Student: The target is an ATPase AAA-type core domain-containing protein, possibly just one domain of it. Its sequence is MAEPIHDKIKRSLQAAEGLYHRLVLLVGETGSGKTGVLRDIAEEFGSSVVNVNLALSGELLELTAKQRSLRLPGILDQIADQAQAPVVMDNLEILFDKDLQQDPLRLLQSISRNRAVVASWNGIMNSGRLLYAETGHPEYRSYDSVDALIVGMDGTATVDSAKNNREAGQA

The starting minibinder, 72 residues long, is MSKKDVEKAIEGAKIFLEKGKSYKGPPPVGYTKEIVKEHLKVLKDYKKYGPKSKNPEYISVIAYMKLFKLLK

Here is the predicted structure of the unmutated complex.
């Protein structure tokens, strides 16, 4: 049997310790099983999964639209500070809402500079591009180059490539 | 958060379960019928028990639905 996705995430977290962005993305389409994997990871590290949709919505509701856009990055960072690292994040759809005027990948990269973050991503890797949603959906995003470690629900992983193995032998 | 807000959220959730979409366009990525059923469960518990509900997330659920324009 192929290595469990859970174990690929753990190896990815280890590899991320020396990187500028200590970010691991668990990539798979809606319904592919990401939430179960993330719960297992959080339980192993003694923390809980942050539901970003709900955590941010509670903080943003009473703000004006301008305040939401301005305050969201700081609020997300505070949420990450209150969680035990590695910070496990699921349900990130609010970050992709066009009205909030955010770049979700940059947000995740920013909060991962000083702490490890594992986050779900409703999408796929296609020809080296990280995609969110489907073409035609208002929330569609496509990223050409991603400074993050990626674990696919299909079993692919950045840390399994020869390029990444040169970093894997160090503490 | 008012009982009126809770009822609007319940109605919005029921419409989504019936029609599979929001009022103003496609639903957010990952907003599945399974998630809506969980949200509806939380909202109905609050409607029945009020502040004594064991599901304190109803405020965040309503906030989410307002922000994503999923209310009636």
């Amino acid at each position: 049997m192929a290595e469990p996705i859970h174990d690929k995430i753990k190896r990815s977290l280890q590899a991320a310790e020396g990187l500028y962005h200590r970010l691991v993305l668990l990539v798979g389409e809606t319904g592919s099983g990401k939430t179960g994997v993330l719960r297992d990871i959080a339980e192993e590290f003694g923390s809980s999964v942050v539901n970003v949709n709900l955590a941010l919505s509670g903080e943003l509701l009473e703000l004006t639209a301008k305040q939401r856009s301005l305050r969201l990055p700081g609020i997300l960072d505070q949420i990450a500070d209150q969680a035990q690292a590695p910070v496990v994040m699921d349900n990130l759809e609010i970050l992709f809402d066009k009205d909030l005027q955010q770049d979700p990948l940059r947000l995740l990269q920013s909060i991962s500079r000083n702490r490890a973050v594992v986050a779900s991503w409703n999408g796929i890797m296609n020809s080296g591009r990280l995609l969110y949603a489907e073409t035609g959906h208002p929330e569609y995003r496509s990223y050409d180059s991603v400074d993050a470690l990626i674990v696919g629900m299909d079993g692919t992983a950045t840390v399994d490539s020869a390029k990444n193995n040169r970093e894997a032998g160090q503490a | 958060m008012s009982k009126k807000d809770v009822e609007k959220a319940i109605e919005g959730a029921k419409i989504f379960l019936e029609k599979g979409k929001s009022y103003k366009g496609p639903p957010p990525v990952g907003y599945t019928k399974e998630i809506v059923k969980e949200h509806l469960k939380v909202l109905k518990d609050y409607k029945k028990y009020g502040p004594k509900s064991k599901n304190p997330e109803y405020i965040s659920v309503i906030a989410y639905m307002k922000l994503f324009k999923l209310l009636k």

Where do they meet?

Tutor: The binder's third helix lies against target residues including L54, L61 and I94, while a binder loop reaches the target's Y132 and H137. All structures are computed, and each effect comes from comparing predicted interfaces, with nothing measured.

Student: The first candidate combines P26->E, P27->G, P28->L and E57->D. P26 rests on the target's H137 and P138, P27 makes a backbone hydrogen bond to H137, P28 grazes H137 and E139, and E57 has no steady partner.

Tutor: Predicted affinity falls, and the binder cannot be placed reliably. Losing the prolines may loosen the loop, though no single swap can be blamed.

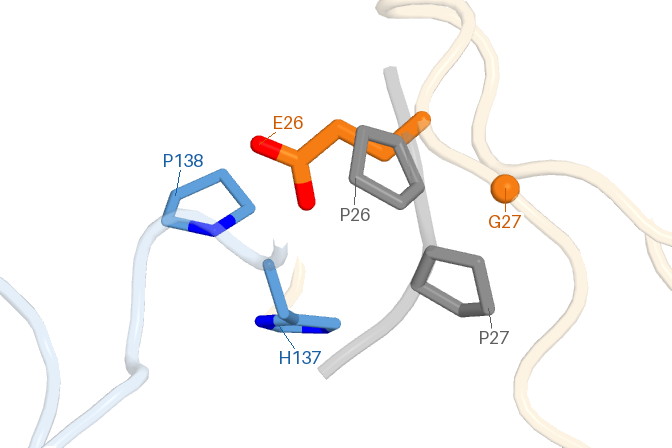
P26->E and P27->G, overlaid on the earlier pose near target H137 and P138, with old side chains gray, new ones orange and target residues blue. In every panel, a dashed line is a polar contact in that particular model; only those that persist from model to model count as bonds in the text.

Student: What about P27->I alone, where the backbone bonds to H137?

Tutor: The modelled interaction is about the same, so the starting design remains the current lead. Isoleucine keeps that bond, which apparently doesn't require proline.

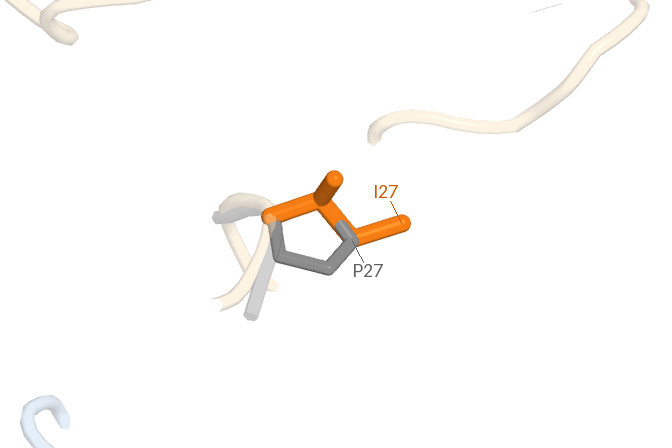
P27->I, with no target residue near enough to draw.

Student: Next are I15->E and V29->F. I15, in the first helix, has no steady target contact. V29, in the loop, nestles against the target's N122, Y132, A133 and H137, with a backbone bond to E139.

Tutor: This candidate is predicted to bind better and becomes the current lead. F29 adds contact with E134 and a backbone bond to Y132, while E15 stays off the interface. The binder's F68 trades target E93 for D97, and its Y64 leaves L54. The larger ring might help, but either swap could be responsible.

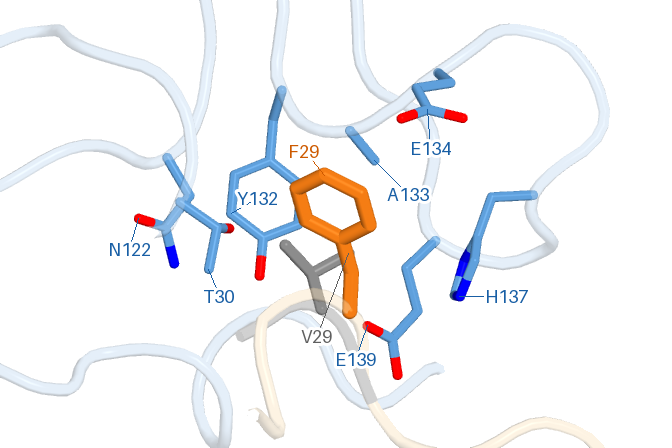
V29->F among target N122, Y132, A133, E134, H137 and E139.

Student: The binder's F68, in the third helix, now lies against the target's I94 and D97. How does F68->Y fare?

Tutor: It scores below the current lead. Tyrosine keeps those contacts and adds hydrogen bonds to the backbone of E93 and I94. Those contacts don't explain the drop.

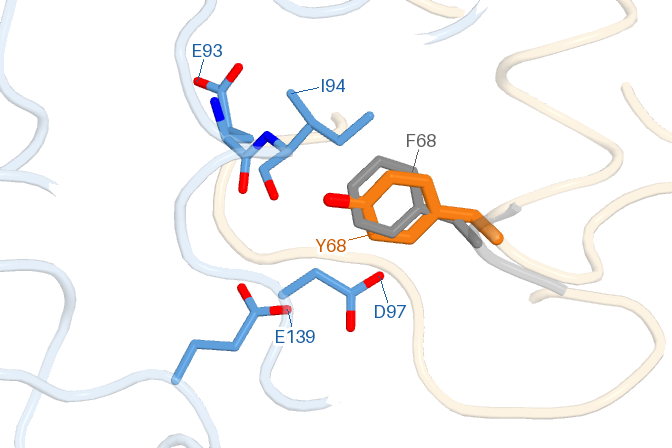
F68->Y near target E93, I94, D97 and E139.

Student: And A63->L? That alanine, in the same helix, sits against the target's S57 and L61.

Tutor: The modelled interaction gets far weaker, with no dependable pose. Leucine is probably too bulky where the helices approach closely.

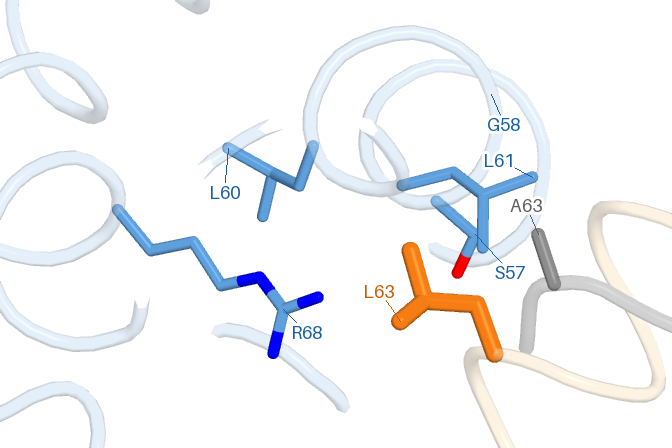
A63->L beside target S57, G58, L60, L61 and R68.

Student: Now P28->D, F29->L, Y64->M and F68->G together. P28 skims the target's H137 and E139, F29 occupies the patch around Y132, Y64 touches N53, and F68 covers I94 and D97.

Tutor: Predicted affinity falls steeply, and the docking becomes uncertain. Removing aromatic rings from both loop and helix may cost too much packing, but the effects can't be separated.

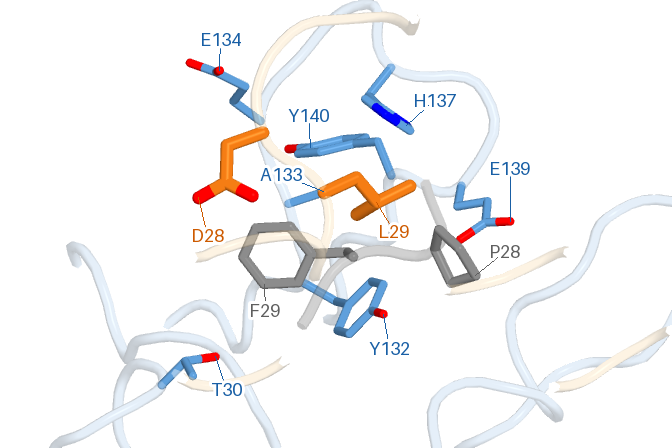
F29->L and P28->D near target Y132, A133, H137 and E139.

Student: What does F68->R do at that spot against I94 and D97?

Tutor: It is expected to enhance affinity and joins the current lead. Arginine retains both contacts and forms salt bridges with the target's D97 and E139. The binder's Y64 also reaches I94, and F29 gains a backbone bond to H137. Positive charge likely suits this acidic patch better than either ring.

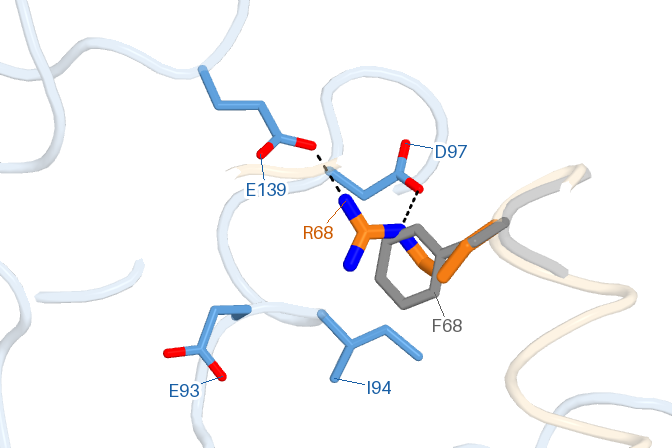
F68->R near target E93, I94, D97 and E139.

Student: Next door is L67->R. The leucine touches the target's S57, L61 and R68.

Tutor: That candidate is predicted to bind far worse. R67 reaches I94 and L100 and pairs with D97, but lies close to the target's own R68. The binder's K66 loses L61, and its R68 loses I94 while bonding to E93's backbone. Repulsion and lost packing plausibly outweigh the new salt bridge.

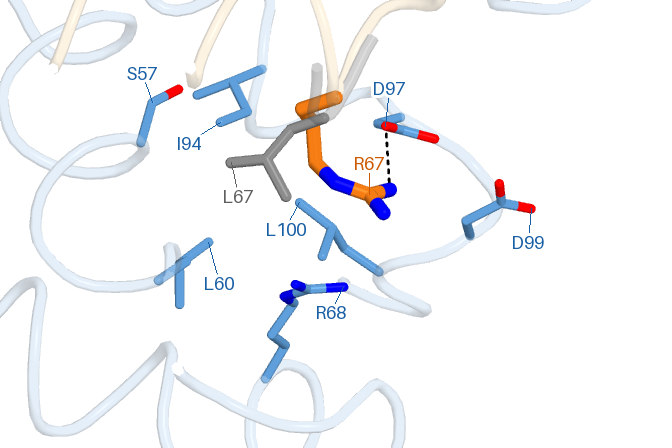
L67->R among target S57, R68, I94, D97 and L100.

Student: The binder's V61, also in the third helix, leans on the target's L54. What happens with V61->P?

Tutor: The modelled interaction gets much weaker, although proline still touches L54. Lacking a backbone amide hydrogen, it may distort the helix.

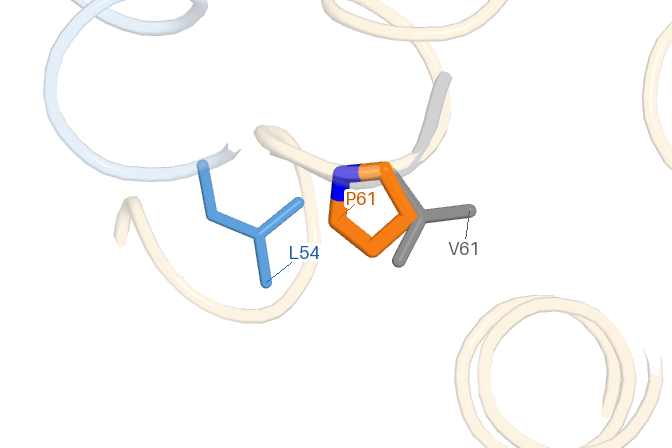
V61->P beside target L54.

Student: And V61->I, replacing the same valine against L54?

Tutor: Predicted affinity rises, so I61 enters the current lead. Its partner is still L54, and the extra carbon may improve the hydrophobic fit while preserving the helix.

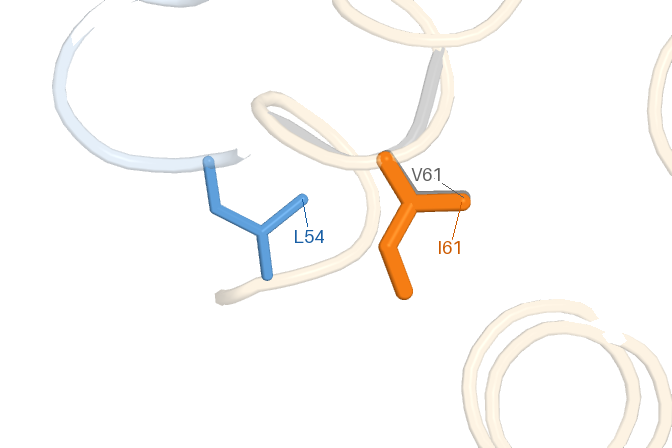
V61->I beside target L54.

Student: Consider F29->Y, G30->L, T32->S and S60->Y. F29 sits by the target's Y132 and H137, loop residues G30 and T32 brush its T30, and S60, in the third helix, meets L54.

Tutor: This candidate scores far below the current lead. Y29 has no steady contact, while L30 lands on E93 and Y132. S32 still brushes T30, and Y60 adds G58. The binder's Y31 bonds to N53, but its Y64 loses S57 and its R68 loses I94. Added bulk may displace the loop, though the culprit is unclear.

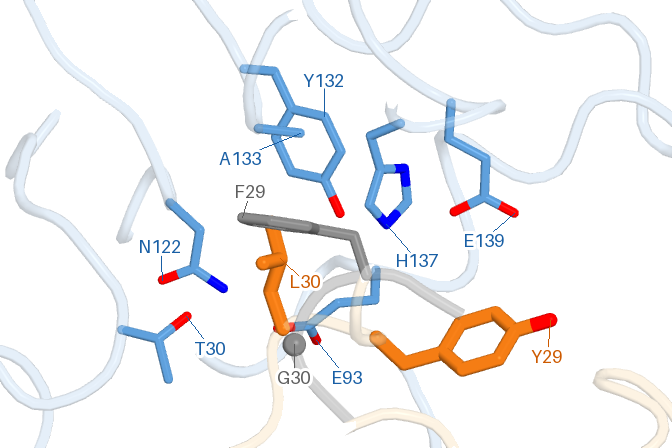
F29->Y and G30->L near target E93, N122, Y132 and H137.

Student: What about F29->V alone? The ring touches the target's N122, Y132, A133, E134 and H137, and its backbone bonds to H137 and E139.

Tutor: Predicted affinity is essentially unchanged, and the current lead keeps F29. Valine gives up E134 and the H137 bond but gains E93, while the binder's P26 touches H137. The ring seems dispensable here, which cautions against crediting it for the earlier gain alongside I15->E.

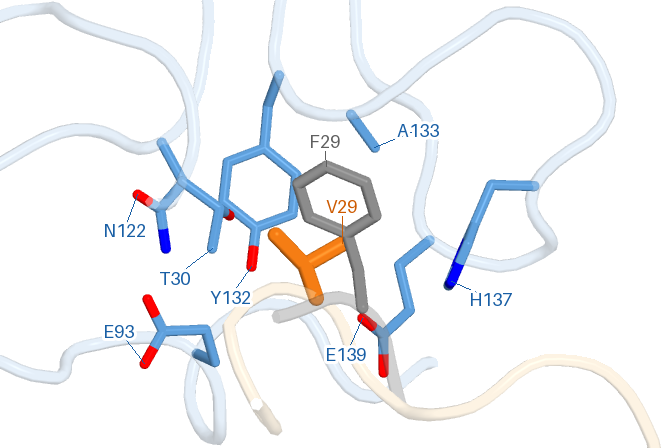
F29->V among target E93, N122, Y132, A133, H137 and E139.

Student: The binder's K66, in the third helix, lies along the target's L61. How about K66->R?

Tutor: It scores level with the current lead, which keeps K66. Arginine also touches L61, so either long side chain probably serves.

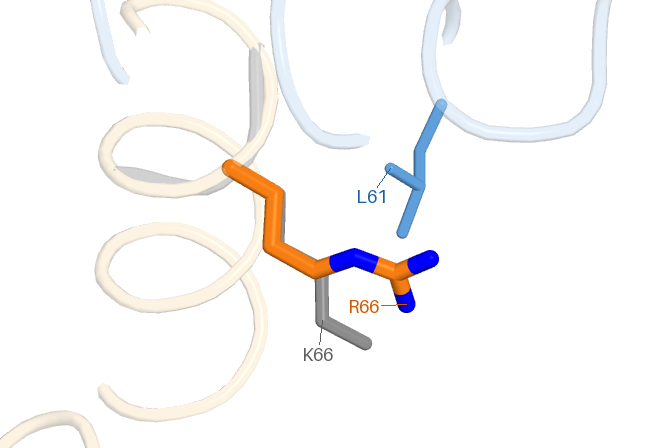
K66->R beside target L61.

Student: Then come G12->A, K14->E, F29->V and S60->A. G12 and K14, in the first helix, have no steady target contact. F29 fills the Y132 patch, and S60 touches L54.

Tutor: The modelled interaction gets stronger, and all four swaps enter the current lead. V29 touches E93, N122, Y132, A133, H137 and E139, A60 keeps L54, and A12 and E14 stay off the interface. F29->V alone makes little difference, so the other swaps or the combination probably matter. Alanine could stabilize both helices and suit the nonpolar L54.

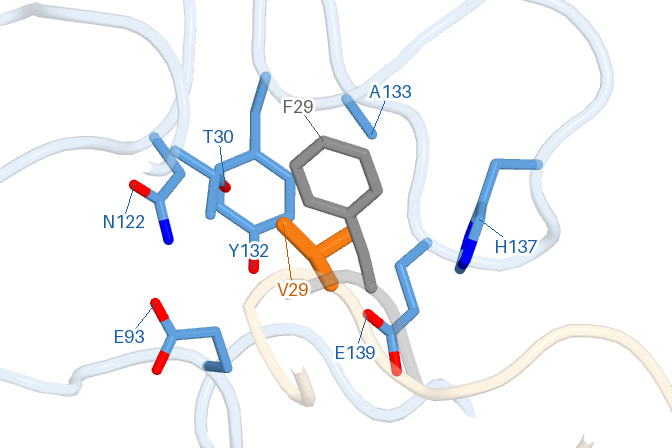
F29->V near target E93, N122, Y132, A133, H137 and E139.

Student: What of L67->A with K69->M? L67 contacts the target's S57, L61 and R68, and K69, just past the helix, forms a salt bridge with D99.

Tutor: They are expected to reduce affinity sharply, so neither is kept. A67 only grazes I94 and D97, and M69 has no steady partner. The binder's V29 also loses packing against E93, N122 and E139, though P26 gains H137. Lost packing and the missing salt bridge may both contribute.

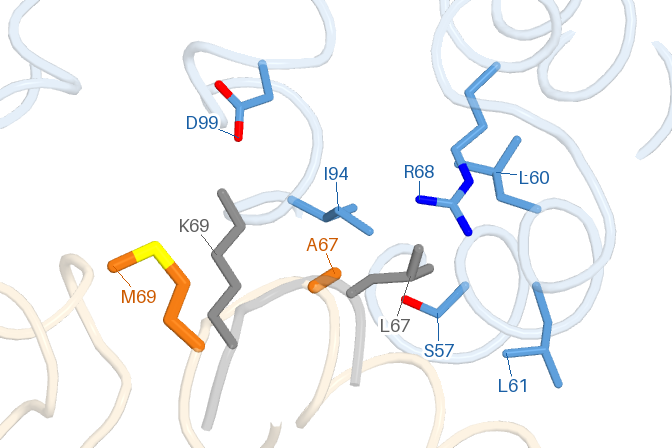
L67->A and K69->M near target S57, L61, R68 and D99.

Student: Which design comes out best overall?

Tutor: The current lead, which is predicted to bind far better than the start and has a confidently modelled interface. It carries G12->A, K14->E, I15->E, S60->A, V61->I and F68->R, with valine back at 29.

Its sequence is MSKKDVEKAIEAAEEFLEKGKSYKGPPPVGYTKEIVKEHLKVLKDYKKYGPKSKNPEYIAIIAYMKLRKLLK

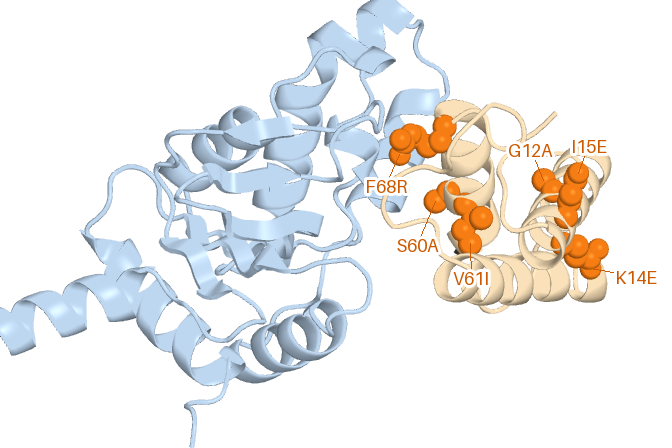
The final complex, with the target pale blue, the binder pale orange and side chains that differ from the start as orange spheres.

Student: So what does this target want from a binder?

Tutor: In the binder's third helix, the predictions favor isoleucine at 61 against the target's L54, small alanine at 63, leucine at 67 against L61, and arginine at 68 for the acidic D97 and E139. Lysine or arginine serves at 66. The best design also has A60 on L54, Y64 on N53 and I94, and K69 paired with D99, though none of these is tested alone.

In the loop, they favor valine or phenylalanine at 29 against the Y132 patch, with backbone bonds to H137 and E139 retained. They disfavor proline at 61, bulk at 63, positive charge at 67 near the target's R68, tyrosine at 68, and removing L67 and K69 together.